The surface this nanobody covers takes in one face of a helix, the loop that follows it and neighbouring strands. It belongs to succinyl-CoA synthetase subunit alpha from the DPANN group, and the sequence may represent just one domain.

Target: MITSYANYEWFLKEDLSKYAGKWLAIIDKKIIASSDTAEKAILEAKTKFPNKRPFITKVRDKLSIL

Starting nanobody: QVQLVESGGGLVQAGGSLRLSCAASGFTSNDLFFHWYRQAPGKEREWVAAISWSTGSTHYADSVKGRFTISRDNAKNTVYLQMNSLKPEDTAVYYCNVVDLSGGPVFKEYWGQGTQVTVSS

In silico complex, binder last:
């Protein structure tokens, strides 16, 4: 999906070091949720924006991986 | 081929109960996060409940807490939604959804075709 890849590309370019080790839900190039598990991040995003498809990913302890 | 097939919808009087099923096939991972959504005519689709396939952990929207129960049967690859104390406002098409949490960076998501639930007053 083009929207999913746009959020992924945005994620790769952003300095998200403060979220190291967290799961993020990203919608429209915005972090909607940050949580210790993917399931919690998904849940928060679907609760807030039930009609949008979130991009879900984990921020590694080092953001040098792009 | 991944498939989700919902069943169990129908017409029921207010105060009644229905059990929806979502039969899943074609998945190669147990790292799955299943959801039920619903959409009433003229309204936006609304998240209802979720269950982790691997852990069994459950979550509910406030509007259904205490009335609906999501569960799973690993032997049948099926997720259920037990709906009790049904109200006319529960009338909607109910959709099964799964997010496959294996792999990345973009998780795959699948939807069923939906099953109609109609609650008469």
């Amino acid at each position: 999906m083009i929207t999913s890849y746009a959020n992924y590309e945005w994620f790769l370019k952003e300095d998200l070091s403060k979220y190291a080790g967290k799961w993020l839900a990203i919608i429209d190039k915005k972090i909607i949720a940050s949580s210790d598990t993917a399931e919690k991040a998904i849940l928060e995003a679907k609760t807030k924006f039930p009609n949008k498809r979130p991009f879900i990913t984990k921020v590694r302890d080092k953001l040098s991986i792009l | 081929q991944v498939q989700l097939v919902e069943s169990g919808g129908g017409l029921v009087q207010a105060g009644g109960s229905l059990r929806l099923s979502c039969a899943a096939s074609g998945f190669t991972s147990n790292d799955l996060f299943f959801h039920w959504y619903r959409q009433a005519p003229g309204k936006e689709r609304e998240w209802v409940a979720a269950i982790s396939w691997s852990t069994g952990s459950t979550h509910y929207a406030d509007s259904v807490k205490g009335r609906f129960t999501i569960s799973r049967d690993n032997a049948k690859n099926t997720v259920y939604l037990q709906m009790n104390s049904l109200k006319p406002e529960d009338t909607a098409v109910y959709y099964c959804n799964v997010v496959d949490l294996s792999g990345g960076p973009v998780f795959k998501e699948y939807w069923g075709q939906g099953t109609q639930v109609t609650v008469s007053s």

Numbering runs sequentially along each chain, not by an antibody scheme. However believable they seem, all structures and binding effects here are computed, not measured. Each candidate is built from and compared with the baseline, the best design so far.

## Candidate 1

Problem: The starting nanobody has no reliable pose, so its contacts are unknown. What do Val99→Lys and Pro105→Asn do in its CDR3?

Solution: Together they are predicted to impair binding. The pose remains uncertain, and neither swap can be singled out.

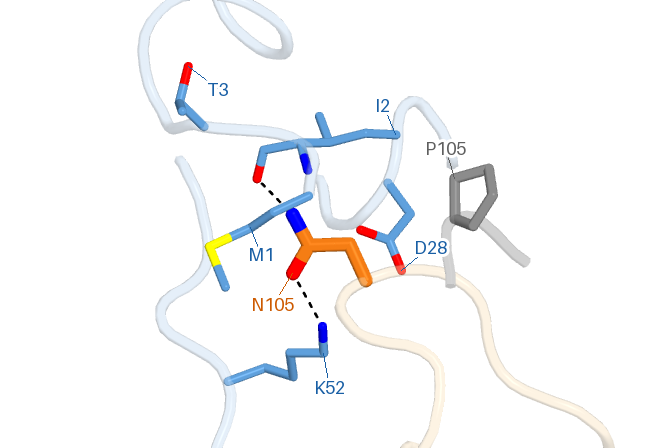
Pro105→Asn, with the old binder overlaid on the new pose, shows the old side chain in gray, the new in orange, and target residues including Met1, Asp28 and Lys52 in blue. Each close-up shows one of several predicted models, with close polar atoms joined by dashes; the text goes by what most predictions agree on, which may be fewer bonds.

## Candidate 2

Problem: How does the nanobody fare with His35→Gln in CDR1 and Ser52→Gly in CDR2, where no contacts are established?

Solution: It is expected to be a weaker binder. No dependable pose emerges to explain why.

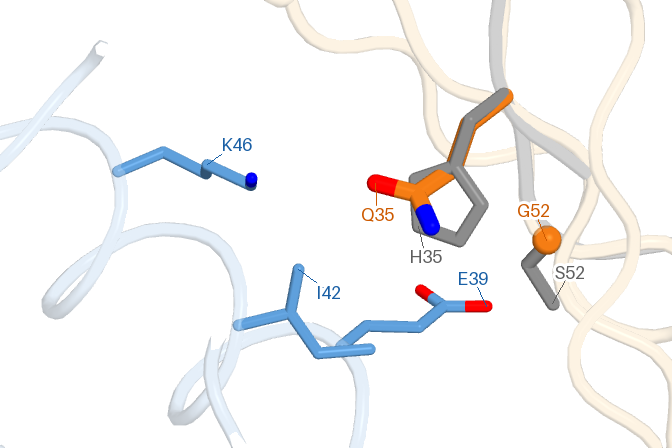
His35→Gln and Ser52→Gly appear with target Glu39, Ile42 and Lys46, the old binder overlaid on the new pose.

## Candidate 3

Problem: What follows from Thr55→Lys and His59→Gln, at CDR2 positions with no known partners?

Solution: The pair is predicted to impair binding. With the placement still unresolved, the cause is unclear.

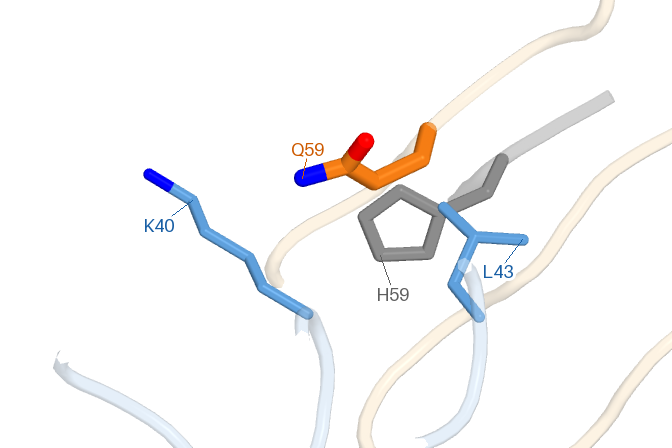
His59→Gln is shown with target Lys40 and Leu43.

## Candidate 4

Problem: Thr55→Asn in CDR2 accompanies Lys108→Glu in CDR3, again without known contacts. Does the prediction move?

Solution: Predicted binding stays about the same, despite the charge reversal. The pose is still uncertain, and the starting design remains the baseline.

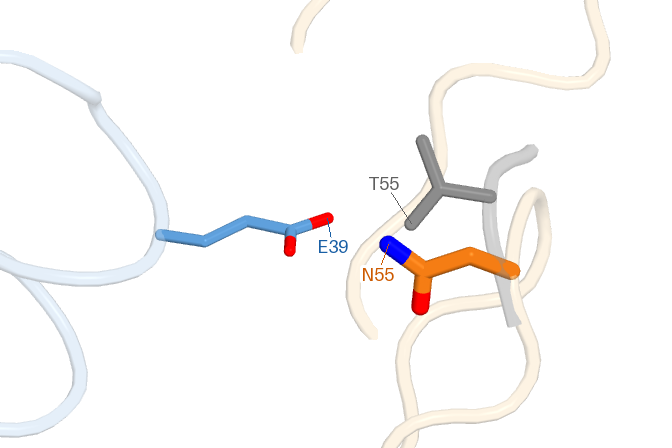
Thr55→Asn is shown with target Glu39.

## Candidate 5

Problem: What does Pro105→Tyr do alone, at a CDR3 position whose partners are undetermined?

Solution: This candidate is expected to be a weaker binder and has no trustworthy pose. Proline's rigidity may help shape the loop.

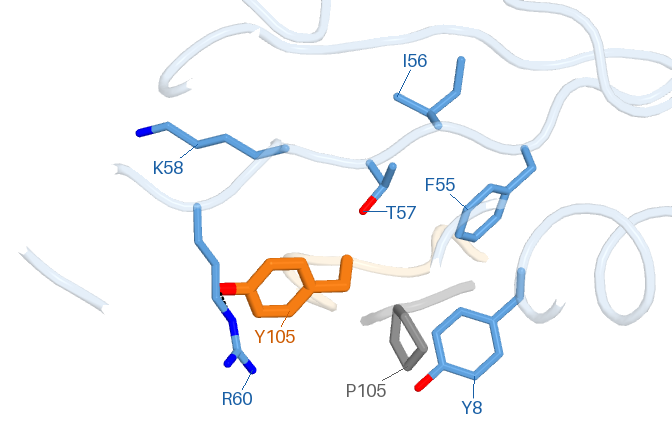
Pro105→Tyr appears with target Tyr8, Phe55, Lys58 and nearby residues.

## Candidate 6

Problem: Phe107→Leu and Glu109→Asp shrink CDR3 side chains that have no established contacts. What is the effect?

Solution: The swaps are predicted to improve binding, and both enter the baseline. A credible pose appears: Leu107 nestles against target Trp23 and Ile56 and forms a backbone-to-backbone hydrogen bond with Ile56, while Asp109 makes a salt bridge to target Arg53. Nonpolar packing and charge pairing may anchor the loop, though their shares cannot be separated.

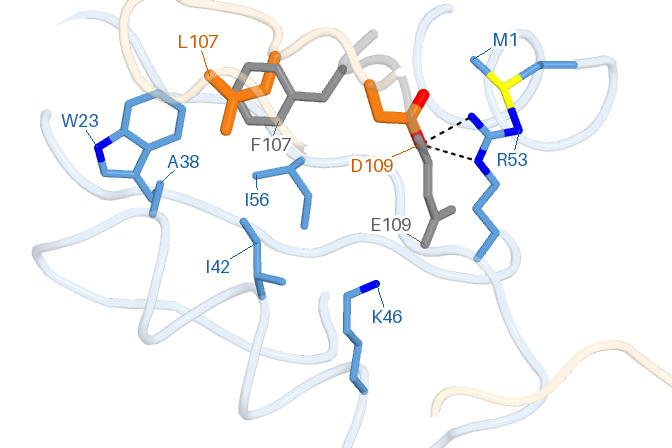
Phe107→Leu and Glu109→Asp appear with target residues including Trp23, Arg53 and Ile56.

## Candidate 7

Problem: In CDR3, Val106 rests on target Tyr8 and Phe55, and Leu107 on Trp23 and Ile56. What do Val106→Ile and Leu107→Phe bring?

Solution: The result is expected to be a weaker binder, and the pose becomes unreliable. Either larger side chain might crowd this nonpolar patch.

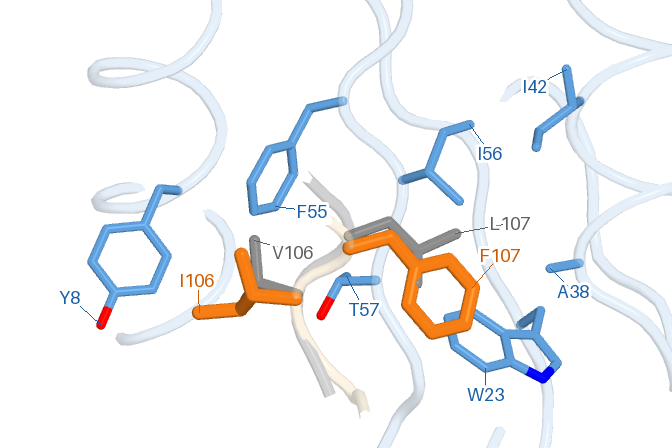
Val106→Ile and Leu107→Phe are overlaid on the earlier pose, with target residues including Tyr8, Trp23, Phe55 and Ile56.

## Candidate 8

Problem: CDR3's Leu101 touches target Glu39, and Asp109 pairs with target Arg53. How do Leu101→Ile and Asp109→Asn fare?

Solution: They are predicted to impair binding severely, leaving no clear pose. Neutral asparagine cannot form the salt bridge, but the altered branching at 101 could also contribute.

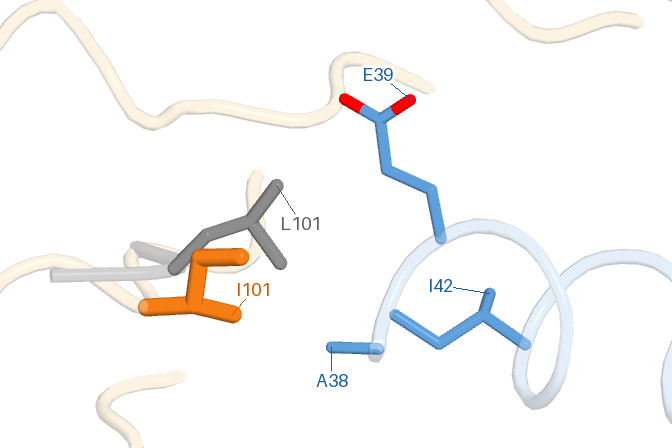
Leu101→Ile is overlaid on the earlier pose, with target Ala38, Glu39 and Ile42.

## Candidate 9

Problem: Ser52 in CDR2 hydrogen-bonds to Glu39 on the target helix. What happens with Ser52→Tyr?

Solution: A stronger binder is expected, and Tyr52 joins the baseline. It lies against Glu39, while binder Glu44 and Arg45 gain hydrogen bonds to target Asn51 and binder Tyr37 meets target Pro50. Binder Asp31 no longer sits near the like-charged Glu39, although Leu101's contact there and binder Trp47's backbone bond to Pro50 are lost. The benefit may come from this broader resettling.

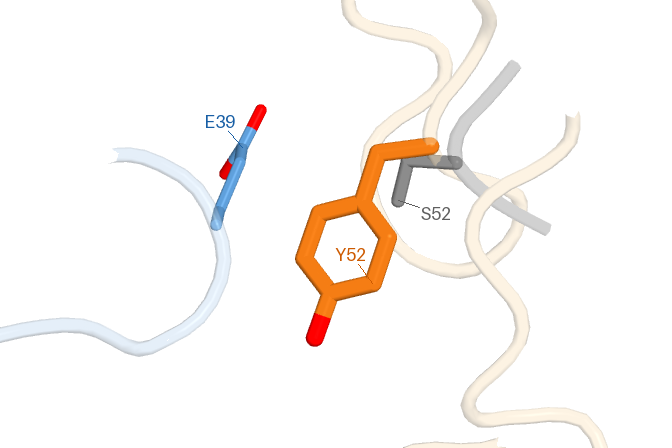
Ser52→Tyr is shown with target Glu39.

## Candidate 10

Problem: Val99 in CDR3 sits against target Ile42. What does the extra carbon of Val99→Ile do?

Solution: It is predicted to impair binding sharply. The pose can no longer be trusted, suggesting little spare room against the helix.

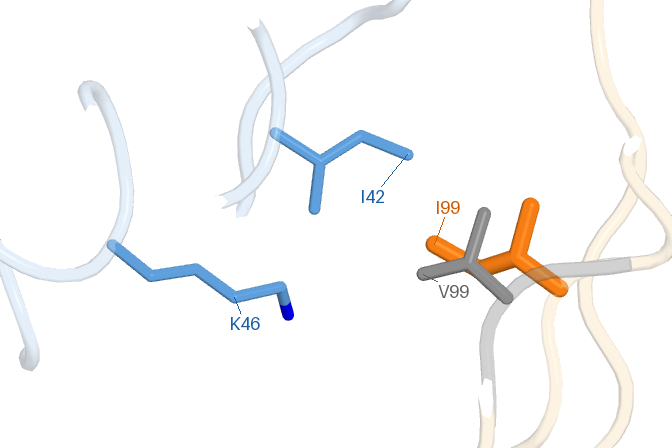
Val99→Ile appears with target Ile42 and Lys46.

## Candidate 11

Problem: The binder's Tyr52 lies against target Glu39. What is the effect of Tyr52→Glu?

Solution: This candidate is expected to be a much weaker binder. Glu52 still touches Glu39, but brings negative charge close to it, as binder Asp31 now does too. Binder His59 loses its hydrogen bond to Glu39. Repulsion is the likely cause.

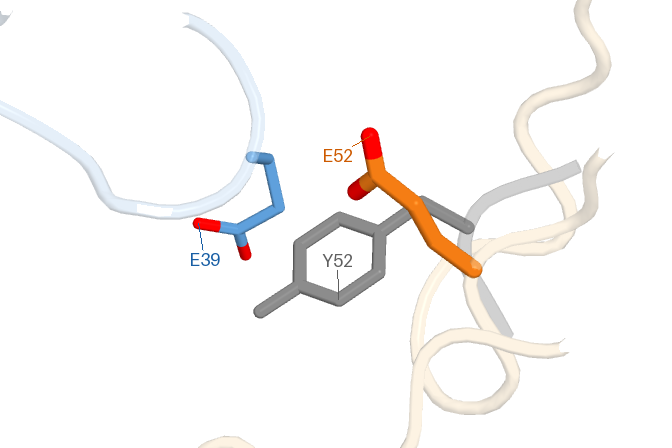
Tyr52→Glu is shown with target Glu39.

## Candidate 12

Problem: Tyr52→Phe keeps the ring that meets target Glu39 and removes the hydroxyl. How does it compare?

Solution: The swap is predicted to impair binding greatly, and no firm pose remains. The hydroxyl apparently matters, perhaps by suiting these polar surroundings, although no hydrogen bond from Tyr52 is evident.

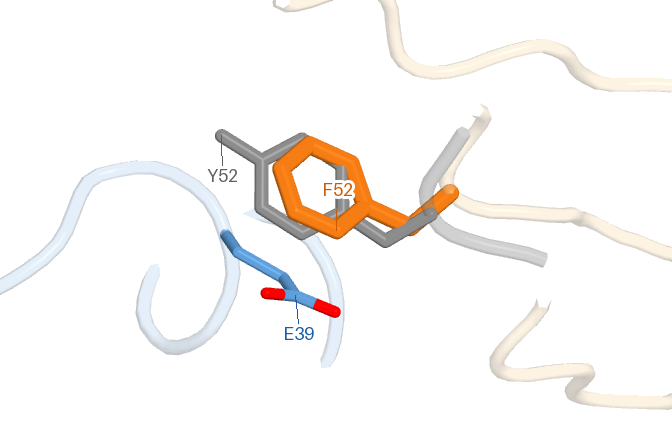
Tyr52→Phe is shown with target Glu39.

## Candidate 13

Problem: In CDR3, Leu101 now touches target Ala38 and Ile42, while Pro105 shares a backbone hydrogen bond with target Lys58. What do Leu101→Ile and Pro105→Lys do?

Solution: A far weaker binder is expected. Ile101 keeps only Ile42, while Lys105 leans on target Phe55 and bonds to the backbone of Ile56 instead. The framework's hydrogen bonds to target Asn51 disappear. CDR3 may have slipped along the strand, though either swap could be responsible.

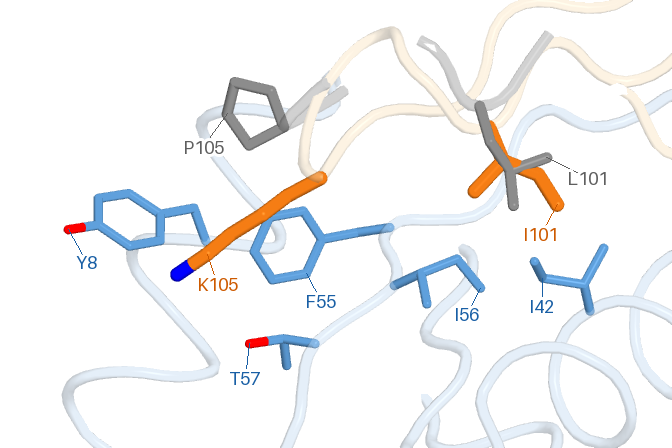
Leu101→Ile and Pro105→Lys appear with target residues including Ile42, Phe55 and Ile56, the old binder overlaid on the new pose.

## Candidate 14

Problem: Phe33 in CDR1 spans target Glu39, Ile42 and Leu43. What comes of Phe33→Leu?

Solution: Leucine is predicted to impair binding heavily, and the pose becomes uncertain. Covering this helix face probably takes a broad, flat ring.

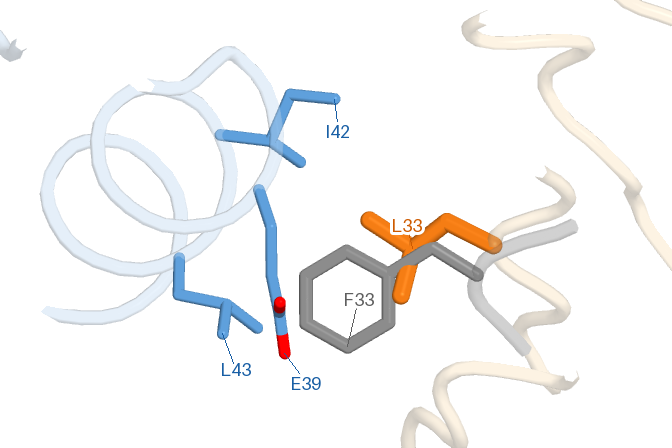
Phe33→Leu appears with target Glu39, Ile42 and Leu43.

## Candidate 15

Problem: The binder's Leu101 contacts target Ala38 and Ile42. How does Leu101→Val fare?

Solution: It is expected to give a weaker binder. Val101 reaches Ala38 but not Ile42, and contacts shift elsewhere. Valine, like the isoleucine tried in earlier pairs, branches next to the backbone, which may fit poorly here.

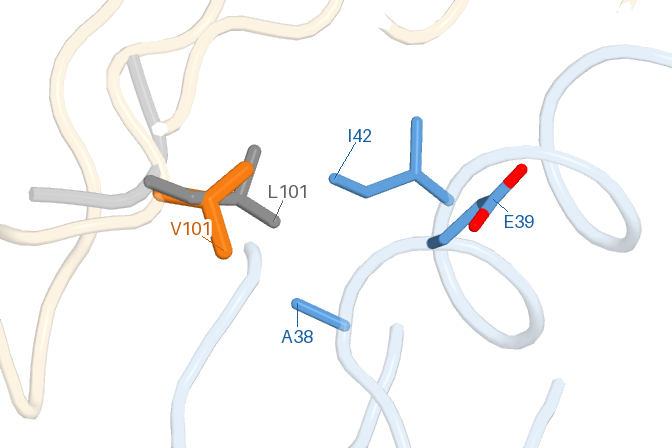
Leu101→Val appears with target Ala38, Glu39 and Ile42.

## Candidate 16

Problem: Phe33→Tyr adds a hydroxyl to the CDR1 ring lying over target Glu39, Ile42 and Leu43. What follows?

Solution: The swap is predicted to improve binding and is carried forward. Tyr33 keeps Glu39 and Ile42 but leaves Leu43. Binder Trp47 gains packing and a backbone bond with target Pro50, and Val106 regains target Tyr8, while binder Glu44 and His59 lose hydrogen bonds. A ring with a polar tip may suit this partly charged, partly nonpolar spot.

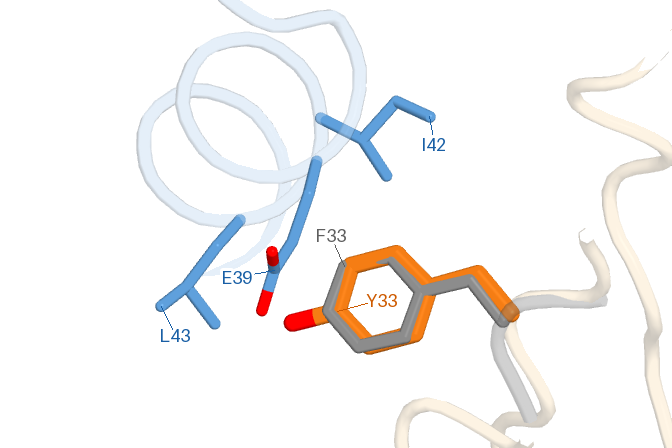
Phe33→Tyr appears with target Glu39, Ile42 and Leu43.

## Candidate 17

Problem: The binder's Tyr33 covers target Glu39 and Ile42. What does Tyr33→Glu do?

Solution: This candidate is expected to be a much weaker binder, with no dependable pose. Glutamate probably both forfeits the ring's packing and repels Glu39.

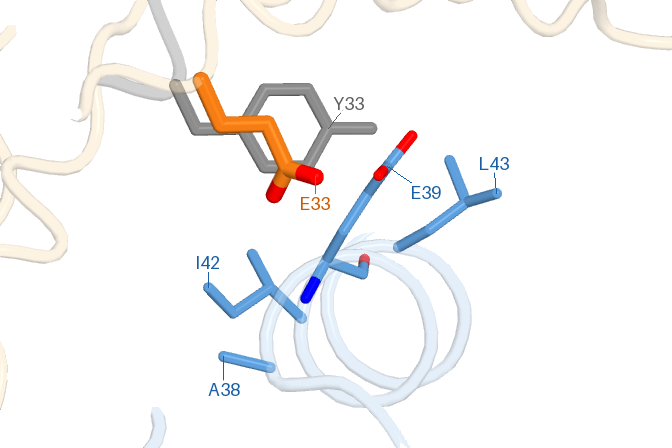
Tyr33→Glu appears with target Ala38, Glu39, Ile42 and Leu43.

## Candidate 18

Problem: Neither Trp53 nor Thr55 in CDR2 touches the target consistently. What is the effect of Trp53→Arg with Thr55→Ser?

Solution: Together they are predicted to improve binding, and both are kept. Neither new residue makes a lasting target contact, so the interface does not explain the gain.

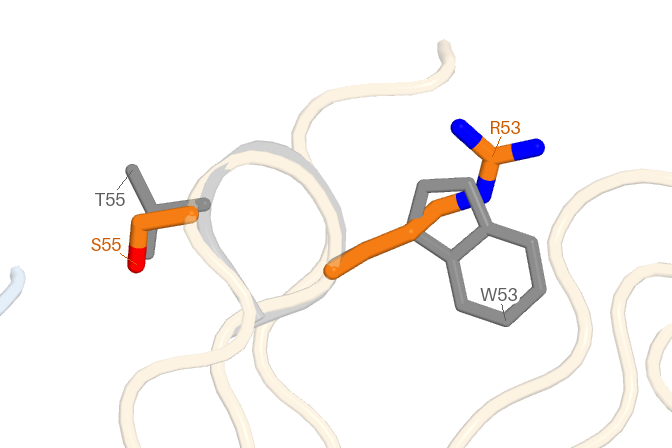
Trp53→Arg and Thr55→Ser are shown, with no target residue close enough to draw.

## The resulting design

Candidate 18 is the best overall, carrying Phe33→Tyr, Ser52→Tyr, Trp53→Arg, Thr55→Ser, Phe107→Leu and Glu109→Asp. It is expected to be a far stronger binder than the starting nanobody, although confidence in its modelled interface is only moderate.

Final nanobody: QVQLVESGGGLVQAGGSLRLSCAASGFTSNDLYFHWYRQAPGKEREWVAAIYRSSGSTHYADSVKGRFTISRDNAKNTVYLQMNSLKPEDTAVYYCNVVDLSGGPVLKDYWGQGTQVTVSS

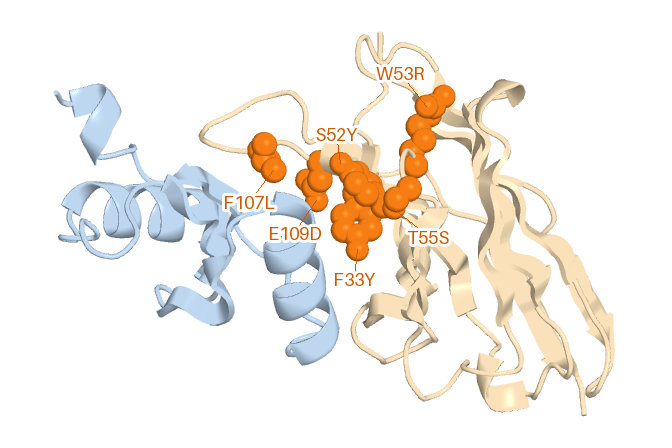
The whole final complex shows the target in pale blue, the binder in pale orange, and side chains that differ from the start as orange spheres.

## What the target wants

Against the target helix, the predictions favor tyrosines at binder positions 33 and 52 beside Glu39, and a compact Val99 against Ile42. They also prefer leucine at 101, though it has no steady contact in the final model. Binder His35 and Asn97 meet target Lys46, while framework Trp47 covers target Leu43, Lys46, Thr47 and Pro50, and Arg45 bonds to target Asn51.

Along the target strands, they favor CDR3 backbone hydrogen bonds from Pro105 and Leu107, with modest nonpolar side chains: Val106 on target Tyr8 and Phe55, and Leu107 on Trp23 and Ile56. Asp109 supplies a negative partner for target Arg53. The evidence for 106, 107 and 109 comes only from paired swaps.

The predictions disfavor acidic side chains near target Glu39, losing the ring at binder position 33 or the hydroxyl at 52, enlarging Val99, shortening Leu101 and replacing Pro105.